Changing an antibody Fv against a Streptomyces DUF732 protein

The target is a DUF732 domain-containing protein from Streptomyces, or possibly one domain of it: MHDDEDGAVDRGRAQCRTIQAFPGDTDRQVAEAERRFTSPGHPEGFGRAKAARIVDAVHTQLCPAF

The starting binder is an antibody Fv: VH: QVQLQQPGAELVKPGASVKLSCKASGYTSTNTDIHWVKQRPGRGLEWIGRIWTLFGSAAYNEKFKSKATLTVDKPSSTAYMALSSLTSADSAVYYCARNSGTPGVPLGYWGQGTTLTVSS VL: QAVVTQESALTTSPGETVTLTCRSSTGAVTTSNHANWVQEKPDHLFTGLIGGTSNRMPGVPARFSGSLIGDKAALTITGGQTEDEAIYFCALVSGLGIVFGGGTKLTVL

Predicted structure:
Amino acid sequence: MHDDEDGAVDRGRAQCRTIQAFPGDTDRQVAEAERRFTSPGHPEGFGRAKAARIVDAVHTQLCPAF
Amino acid sequence: QVQLQQPGAELVKPGASVKLSCKASGYTSTNTDIHWVKQRPGRGLEWIGRIWTLFGSAAYNEKFKSKATLTVDKPSSTAYMALSSLTSADSAVYYCARNSGTPGVPLGYWGQGTTLTVSS
Amino acid sequence: QAVVTQESALTTSPGETVTLTCRSSTGAVTTSNHANWVQEKPDHLFTGLIGGTSNRMPGVPARFSGSLIGDKAALTITGGQTEDEAIYFCALVSGLGIVFGGGTKLTVL
């Protein structure tokens, strides 16, 4: 479970880099989050709606200046 | 080309609240970030915060957390900043700005600003 | 609590190259600060020029370039023109927010 915690932090940082590289491109940001945030029980991801909420959380908590 | 329309001026009394608007036109995307920036003569520019229009999620500069509230009305493509408990220190020009498609540019397109005067 | 410092004023002439700098009190400016350059002309006309250190916005003339020089972000105007007379602000992403410099007044004589 520690590896999942470290992996989640790394995925959050990577998502911020996507947001910063493609500002205003919501479709691309969400598509990358859908690919990036999976689990063993959901290797296909959690769907686009939940990916958008993940982007929102990362955007607000980690890179709110973008 | 996206344009951000702001009223030119607002005149208010100390202690009151005001709600400044920023209407987007020429829209090519429904979901964007709208930033707010304060400019006082001789004091430069200060970032107030931003709102992501998809969920209306706002983040604030700590200095402004008790002063400003950001909202969005998606049907009208209008972002708002409410400023409370106004004092003369709140007299300034307030800009909205949006991100661009250019990498690393959060403040690419700017409105023309609203001059807020707080005066008895 | 970053303080972002720029030259207060610089003077150049048409055709000359001028470089404006942007320093952070918290240390060297890096690509993680995503240095942005914004131009202010009369009457409060703000235009984004460059962000992400070096990425020029569409429509910005090629004479404007951004870089890191030593510990600072830099805006270089190669072959400056009279219409480049303006105030130039740098902005750095620092901590969880954006911090602006005080602005450089560029005069073109």
């Amino acid at each position: 479970m520690h590896d999942d915690e470290d992996g989640a932090v790394d995925r959050g940082r990577a998502q911020c880099r996507t947001i910063q590289a493609f500002p205003g491109d919501t479709d691309r940001q969400v598509a990358e989050a859908e690919r990036r945030f999976t689990s063993p029980g959901h290797p296909e991801g959690f769907g686009r709606a939940k990916a958008a909420r993940i982007v929102d959380a990362v955007h607000t908590q980690l890179c709110p200046a973008f | 080309q996206v344009q951000l329309q702001q009223p030119g001026a607002e005149l208010v009394k100390p202690g009151a609240s005001v709600k400044l608007s920023c209407k987007a036109s020429g829209y090519t995307s429904t979901n964007t970030d709208i930033h707010w920036v304060k400019q006082r003569p001789g004091r430069g520019l200060e970032w107030i915060g931003r709102i992501w229009t998809l969920f209306g999620s706002a983040a604030y500069n700590e200095k402004f957390k008790s002063k400003a509230t950001l909202t969005v009305d998606k049907p009208s493509s209008t972002a708002y900043m409410a400023l409370s408990s106004l004092t003369s220190a709140d007299s300034a020009v307030y800009y909205c700005a949006r991100n661009s498609g250019t990498p690393g540019v959060p403040l690419g397109y700017w409105g023309q600003g609203t001059t807020l005067t707080v005066s008895s | 609590q970053a303080v972002v410092t720029q030259e207060s004023a610089l003077t150049t002439s048409p055709g000359e190259t001028v470089t404006l700098t942007c320093r952070s009190s918290t240390g060297a400016v890096t690509t993680s600060n995503h240095a942005n350059w914004v131009q202010e002309k009369p009457d409060h006309l703000f235009t984004g020029l460059i962000g992400g250190t070096s990425n020029r916005m569409p429509g910005v003339p090629a004479r404007f370039s951004g870089s890191l020089i030593g510990d600072k972000a830099a805006l270089t105007i190669t072959g400056g023109q009279t219409e480049d007379e303006a105030i130039y602000f740098c902005a750095l992403v620092s901590g969880l927010g954006i911090v602006f410099g005080g602005g450089t007044k560029l005069t073109v004589l």

The site includes the target's Q20 to T26 stretch, a helix bearing A52, R53, V55, D56 and H59, and the tail from C63 to F66. Binder residues carry H: or L: for the heavy or light chain, target residues have no prefix, and numbering is sequential along each chain. All structures and binding outcomes here are computed predictions, not measurements. Each candidate is made from the parent sequence, the best design so far, and compared with it.

Q: H:P103 rests against A21, while L:G95 has no lasting target contact. Would H:P103A/L:G95A be predicted to lose grip?

A: No, its predicted grip tightens, and it becomes the parent sequence. H:A103 still meets A21, while L:A95 touches C63 and F66 and forms a backbone hydrogen bond with A65. That hold on the tail may explain the gain, though neither change is tested alone.

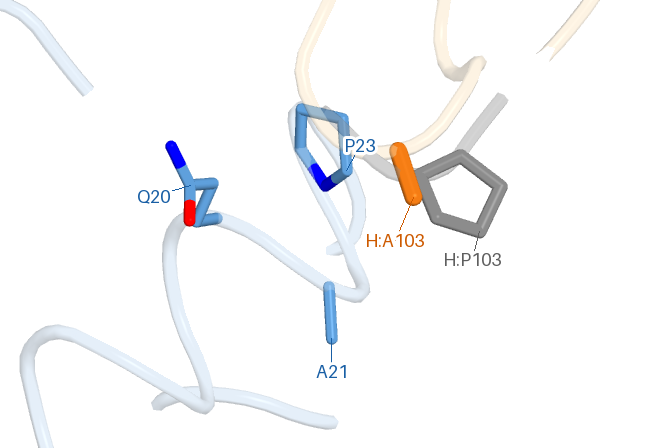
H:P103A near Q20, A21 and P23, with the old side chain gray, the new one orange and target residues blue. Each close-up shows one of several predicted models, with close polar atoms joined by dashes; some don't hold up in repeat predictions, and the text doesn't count them.

Q: H:A103 touches A21. Is modelled binding stronger or weaker with H:A103I?

A: Stronger, and the change is carried forward. Isoleucine reaches F22 as well as A21, probably covering more of this nonpolar patch than alanine can.

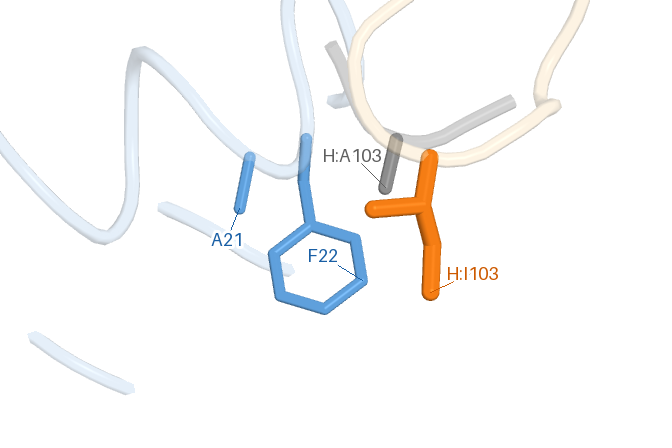
H:A103I beside A21 and F22, with the old binder laid onto the new pose.

Q: H:H35 only grazes A65. Is H:H35Y expected to improve or spoil binding?

A: It is expected to spoil it. Tyrosine hydrogen-bonds to the F66 backbone, but H:T32 and H:N99 lose their bonds to G24 and P23. The larger ring may shift the heavy chain away from that loop.

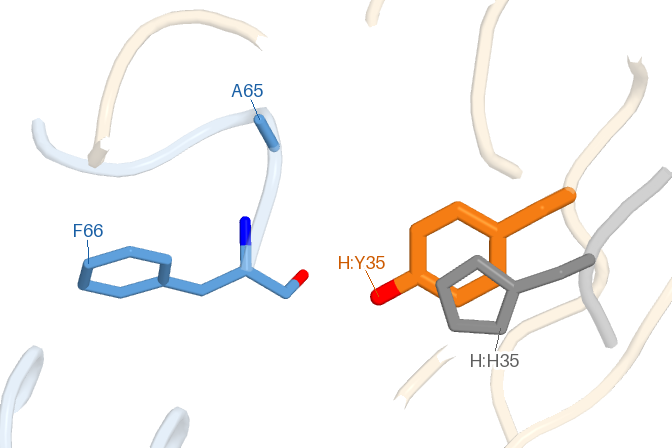
H:H35Y beside A65 and F66.

Q: The backbones of H:G104 and L:S32 hydrogen-bond to A21 and Q20, respectively. Does H:G104A/L:S32Y impair predicted binding?

A: Yes, severely. Both bonds disappear, and the new residues merely brush P23 and Q20. The heavy loop may need glycine's flexibility, or tyrosine may be too bulky.

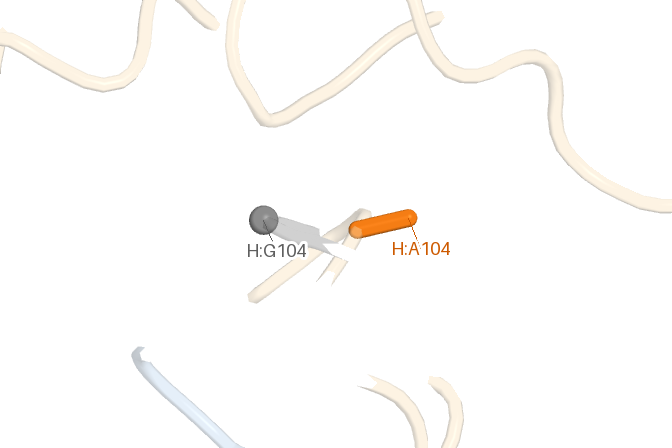
H:G104A, with the old binder laid onto the new pose.

Q: L:L96 lies against P64. Is L:L96P deleterious to computed binding?

A: Yes, strongly so, and the complex cannot be modelled reliably. Proline restricts the backbone and might distort the loop that holds the target's tail.

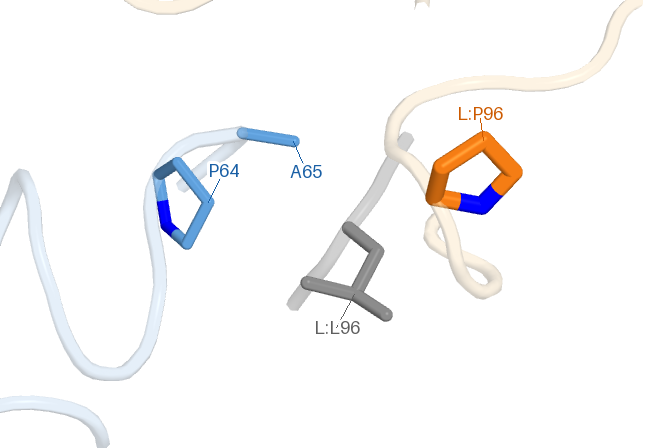
L:L96P near P64 and A65, with the variant laid onto the earlier pose.

Q: Would L:L96M, replacing the same leucine against P64, loosen the predicted grip?

A: No, it stays about the same, and the parent sequence stands. Methionine also meets P64, suggesting that this spot accepts different hydrophobic shapes.

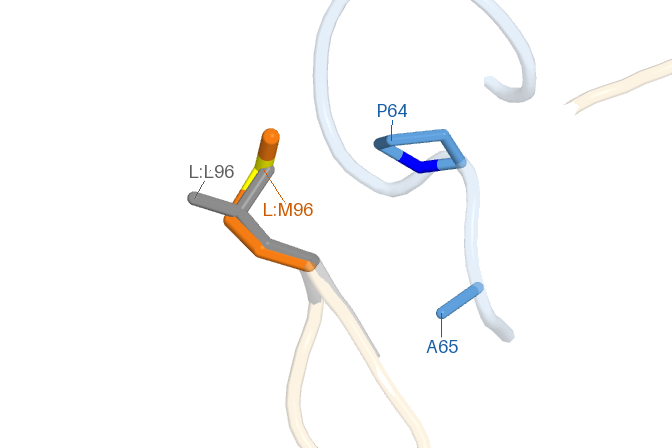
L:L96M beside P64 and A65.

Q: H:R50 hydrogen-bonds to H59 and the P64 backbone, while H:N99 bonds to the P23 backbone and touches G24. Is predicted binding stronger or weaker with H:R50H/H:N99G?

A: Weaker. Histidine keeps the P64 bond and meets F66 but gives up H59, while glycine hardly reaches P23 or G24. L:A95 also loses its bond to A65. Either shortened side chain could be responsible.

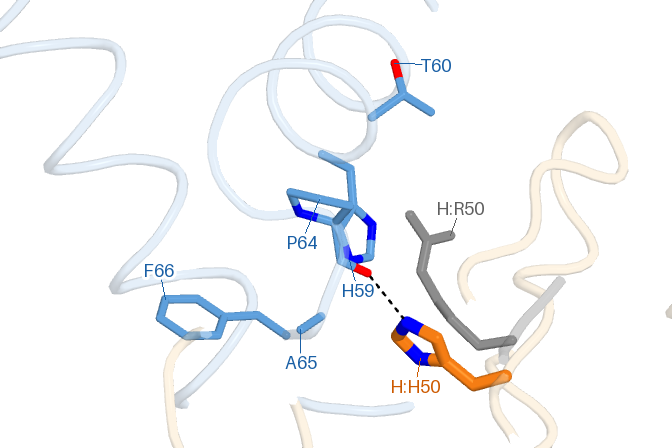
H:R50H among H59, T60, P64, A65 and F66.

Q: H:N31 and H:W52 both hydrogen-bond to T26, the tryptophan also covers V55 and D56, and H:L54 skims T26 and A52. Does H:N31S/H:W52V/H:L54V tend to improve or spoil modelled binding?

A: It tends to spoil it. H:S31 bonds to G24 and T26, and H:V54 settles against T26, but H:V52 has only faint contact with T26 and H59. The new contacts probably cannot make up for the missing ring.

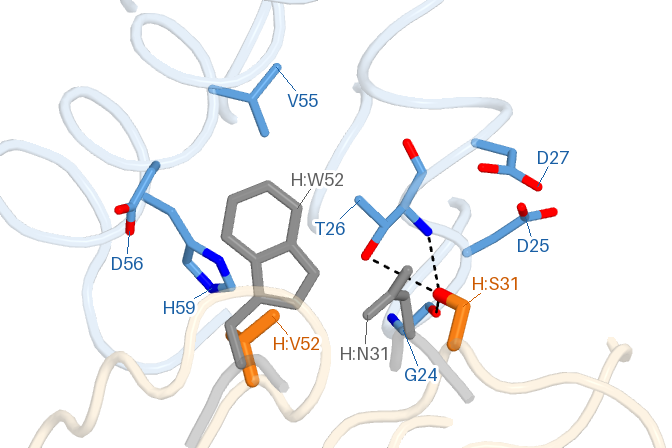
H:W52V and H:N31S near G24, T26, V55, D56 and H59.

Q: H:N31 holds T26, H:F55 lies across A52, R53 and D56, and L:S94 brushes A65 and F66. Does H:N31F/H:F55L/L:S94A impair predicted binding?

A: Yes, greatly. No dependable structure emerges, so contacts cannot explain the loss or assign it to one change.

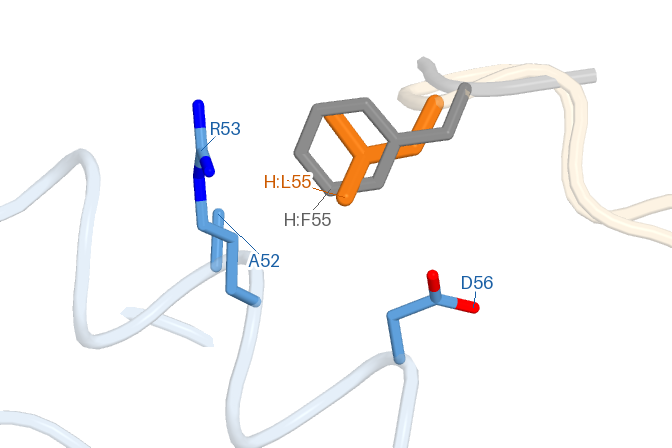
H:F55L beside A52, R53 and D56.

Q: L:L96 contacts P64, while L:S94 grazes A65 and F66, and L:G97 grazes A65. Is L:S94T/L:L96F/L:G97A deleterious to computed binding?

A: No, it is predicted to be advantageous, and this candidate becomes the parent sequence. The changed residues keep their partners, while L:H34 gains contact with A21 and the L:V93 backbone bonds to Q20. The ring may suit P64, or the whole loop may sit better, but no change can be credited alone.

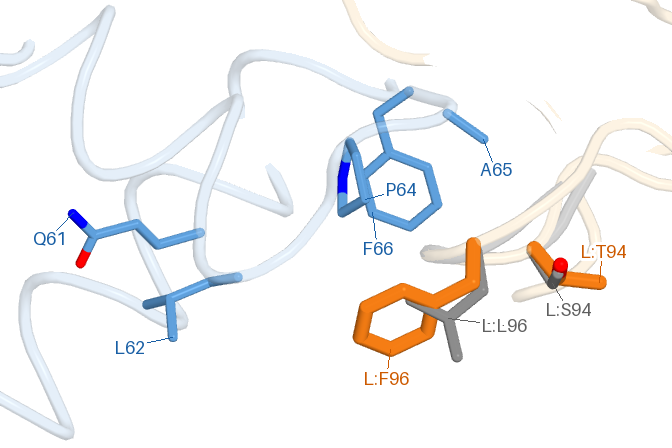
L:L96F and L:S94T near P64, A65 and F66.

Q: L:T94 lightly touches A65 and F66. Would L:T94V be expected to lose grip?

A: Yes, its predicted grip loosens. Valine makes no lasting contact, and L:S32 and L:V93 lose their bonds to Q20, although other residues gain contact with F66. The effect seems indirect, perhaps a shift in how the light chain sits.

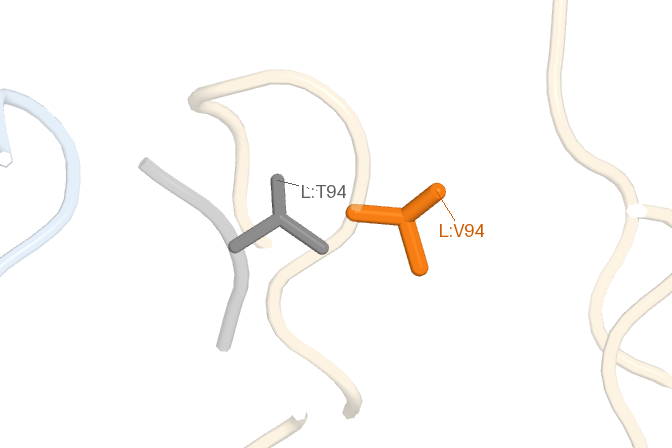
L:T94V, with the old binder laid onto the new pose.

Q: H:W52 hydrogen-bonds to T26 and lies against T26, V55 and D56. Is modelled binding stronger or weaker with H:W52F?

A: Much weaker. Phenylalanine only skims T26 and D56. It lacks both tryptophan's reach and its ring NH donor, and both probably matter here.

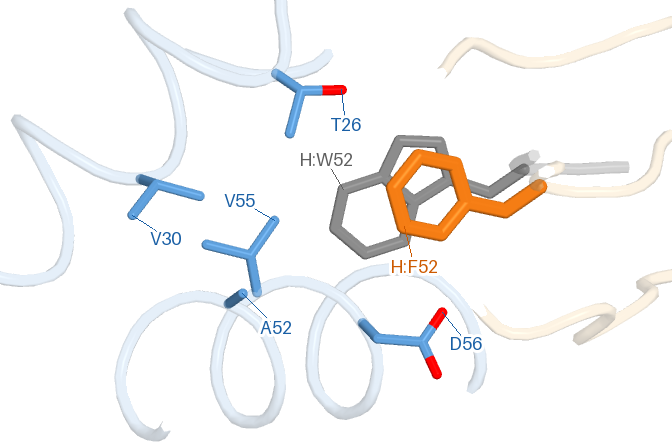
H:W52F among T26, V30, A52, V55 and D56.

Q: H:F55 covers A52, R53 and D56, H:S57 bonds to D56, and L:A95 touches C63 and F66 while bonding to A65. Should we expect H:F55R/H:S57H/L:A95F to improve or spoil binding?

A: It is predicted to spoil it badly, leaving no trustworthy structure to inspect. Arginine might repel R53, or phenylalanine might crowd the tail, but these are guesses.

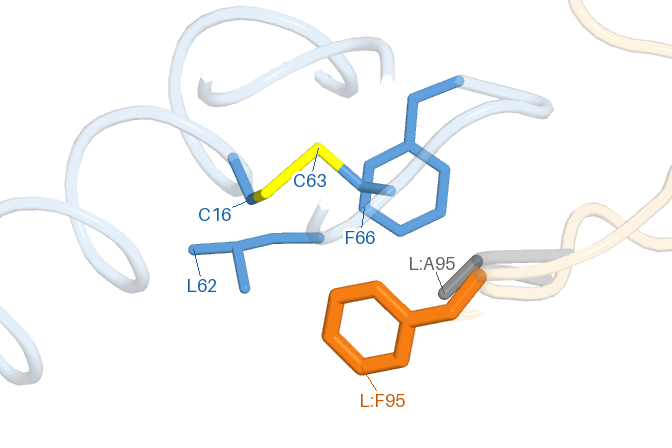
L:A95F near C16, L62, C63 and F66, with the variant laid onto the earlier pose.

Q: H:F55 rests on the helix at A52, R53 and D56, and L:T94 brushes the tail. Does H:F55V/L:T94S impair computed binding?

A: Yes, sharply. Valine retains just a trace of contact with D56, while serine brushes the tail as before. The bonds from H:R50 to H59 and L:V93 to Q20 also go. Uncovering the helix is a likely cause, though it is not isolated.

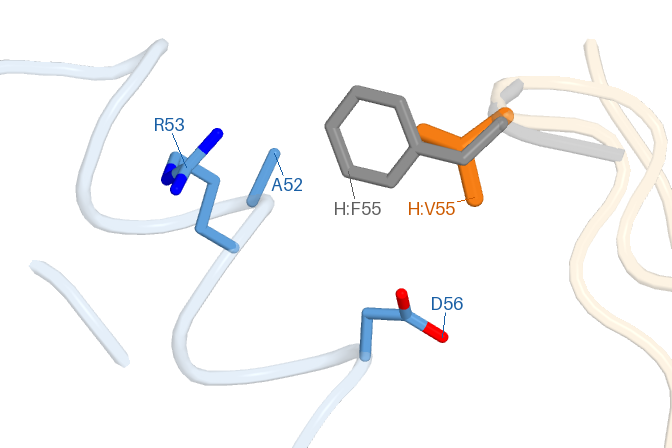
H:F55V beside A52, R53 and D56.

Q: H:I103 meets A21 and F22, and L:T94 skims A65 and F66. Is H:I103P/L:T94L deleterious to predicted binding?

A: No, it is roughly neutral, and the parent sequence is retained. Proline keeps the F22 contact, which may be enough, and leucine skims the same tail residues. Since leucine has no hydroxyl either, losing that group is unlikely to explain L:T94V by itself.

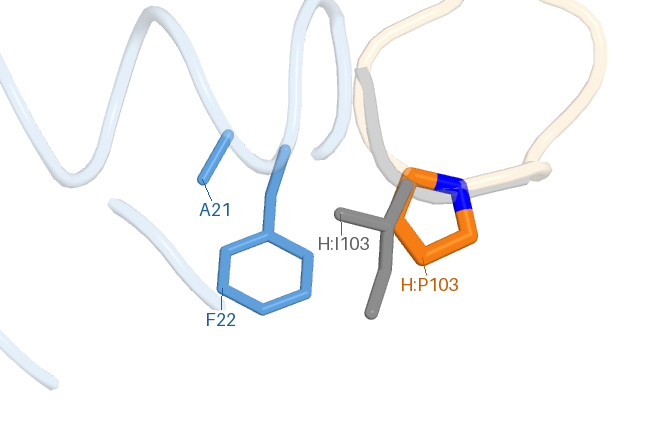
H:I103P beside A21 and F22.

Q: H:P106 sits against P23. Would H:P106R lose grip in the prediction?

A: Yes, by a wide margin. Arginine touches P23 and F66 and bonds to the Q20 backbone, while L:V93 loses its Q20 bond. These contacts hardly explain so large a drop, which might reflect burying a charge or losing proline's rigidity.

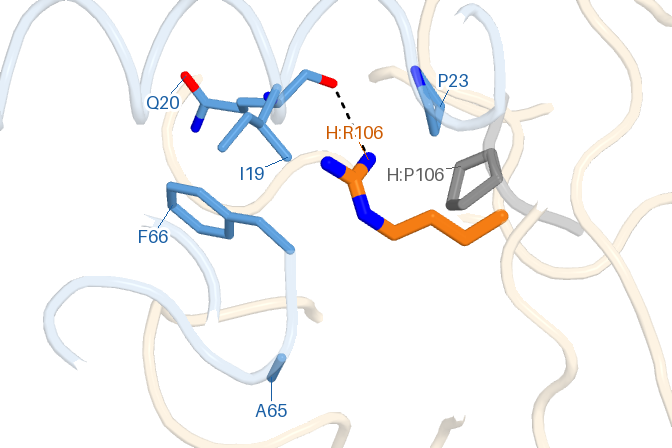
H:P106R among I19, Q20, P23, A65 and F66.

Q: H:W52 engages T26, V55 and D56, H:G104 bonds to the A21 backbone, and L:T94 grazes the tail. Is predicted binding stronger or weaker with H:W52Y/H:G104L/L:T94V?

A: Far weaker, and the binder's placement is too uncertain to read contacts from. L:T94V is already unfavorable alone, and replacing the tryptophan and glycine plausibly adds to the damage.

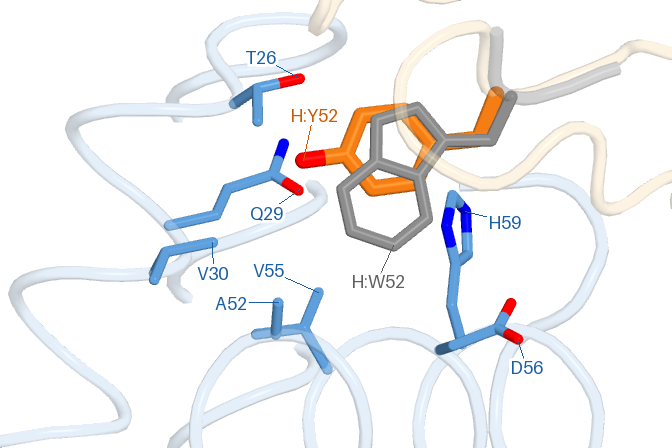
H:W52Y near T26, V55, D56 and H59, with the variant laid onto the earlier pose.

Q: H:F55 spans A52, R53 and D56, while L:T94 has slight contact with A65 and F66. Does H:F55S/L:T94L tend to improve or spoil modelled binding?

A: It spoils it severely. Serine hydrogen-bonds to D56 but no longer covers the helix, and leucine's contact with the tail stays slight. Because L:T94L is tolerated alongside H:I103P, the missing ring is the likelier cause.

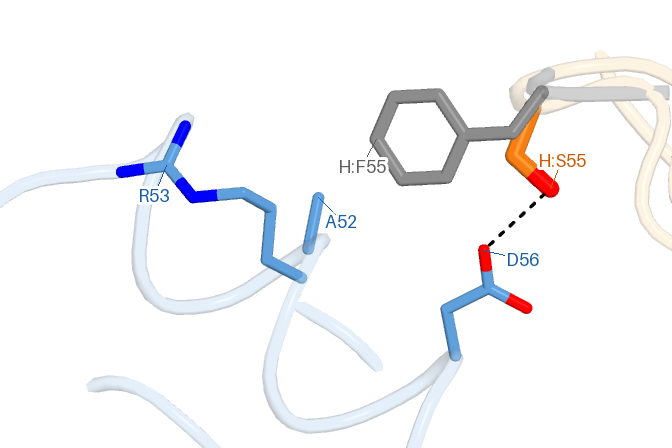
H:F55S beside A52, R53 and D56.

The best design carries H:P103I/L:S94T/L:G95A/L:L96F/L:G97A and is predicted to bind far better than the start, with a confidently modelled interface: VH: QVQLQQPGAELVKPGASVKLSCKASGYTSTNTDIHWVKQRPGRGLEWIGRIWTLFGSAAYNEKFKSKATLTVDKPSSTAYMALSSLTSADSAVYYCARNSGTIGVPLGYWGQGTTLTVSS VL: QAVVTQESALTTSPGETVTLTCRSSTGAVTTSNHANWVQEKPDHLFTGLIGGTSNRMPGVPARFSGSLIGDKAALTITGGQTEDEAIYFCALVTAFAIVFGGGTKLTVL

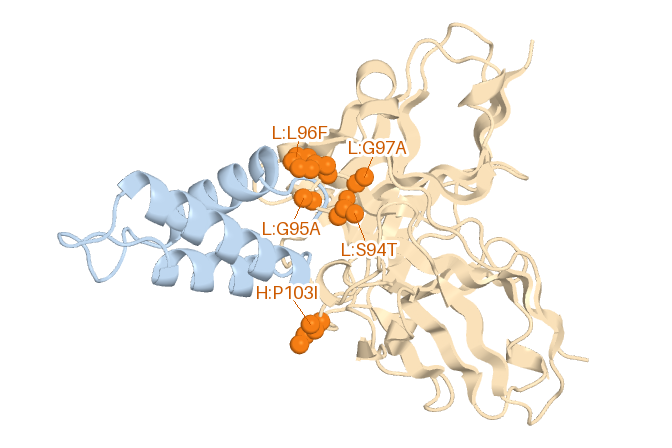
The final complex, with the target pale blue, the binder pale orange and side chains that differ from the start as orange spheres.

Along the target's helix, the predictions favor large aromatic side chains: tryptophan at H:52, bridging T26 to V55 and D56, and phenylalanine at H:55, over A52, R53 and D56. Polar partners flank them, with H:S57 bonding to D56 and H:R50 to H59 and P64. At the tail, they favor a small alanine at L:95 and a sizeable hydrophobic residue at L:96 against P64, bearing in mind that the gains there come from combined changes.

Around Q20 to G24, the favored pattern is a nonpolar residue at H:103 that reaches F22, glycine at H:104, proline at H:106, and hydrogen bonds from H:T32, H:N99, L:S32 and L:V93. The predictions argue against shrinking either heavy-chain aromatic, and against proline at L:96, arginine at H:106, tyrosine at H:35 and valine at L:94. Several weaker candidates gain a hydrogen bond, so weigh any new contact against the ones it displaces.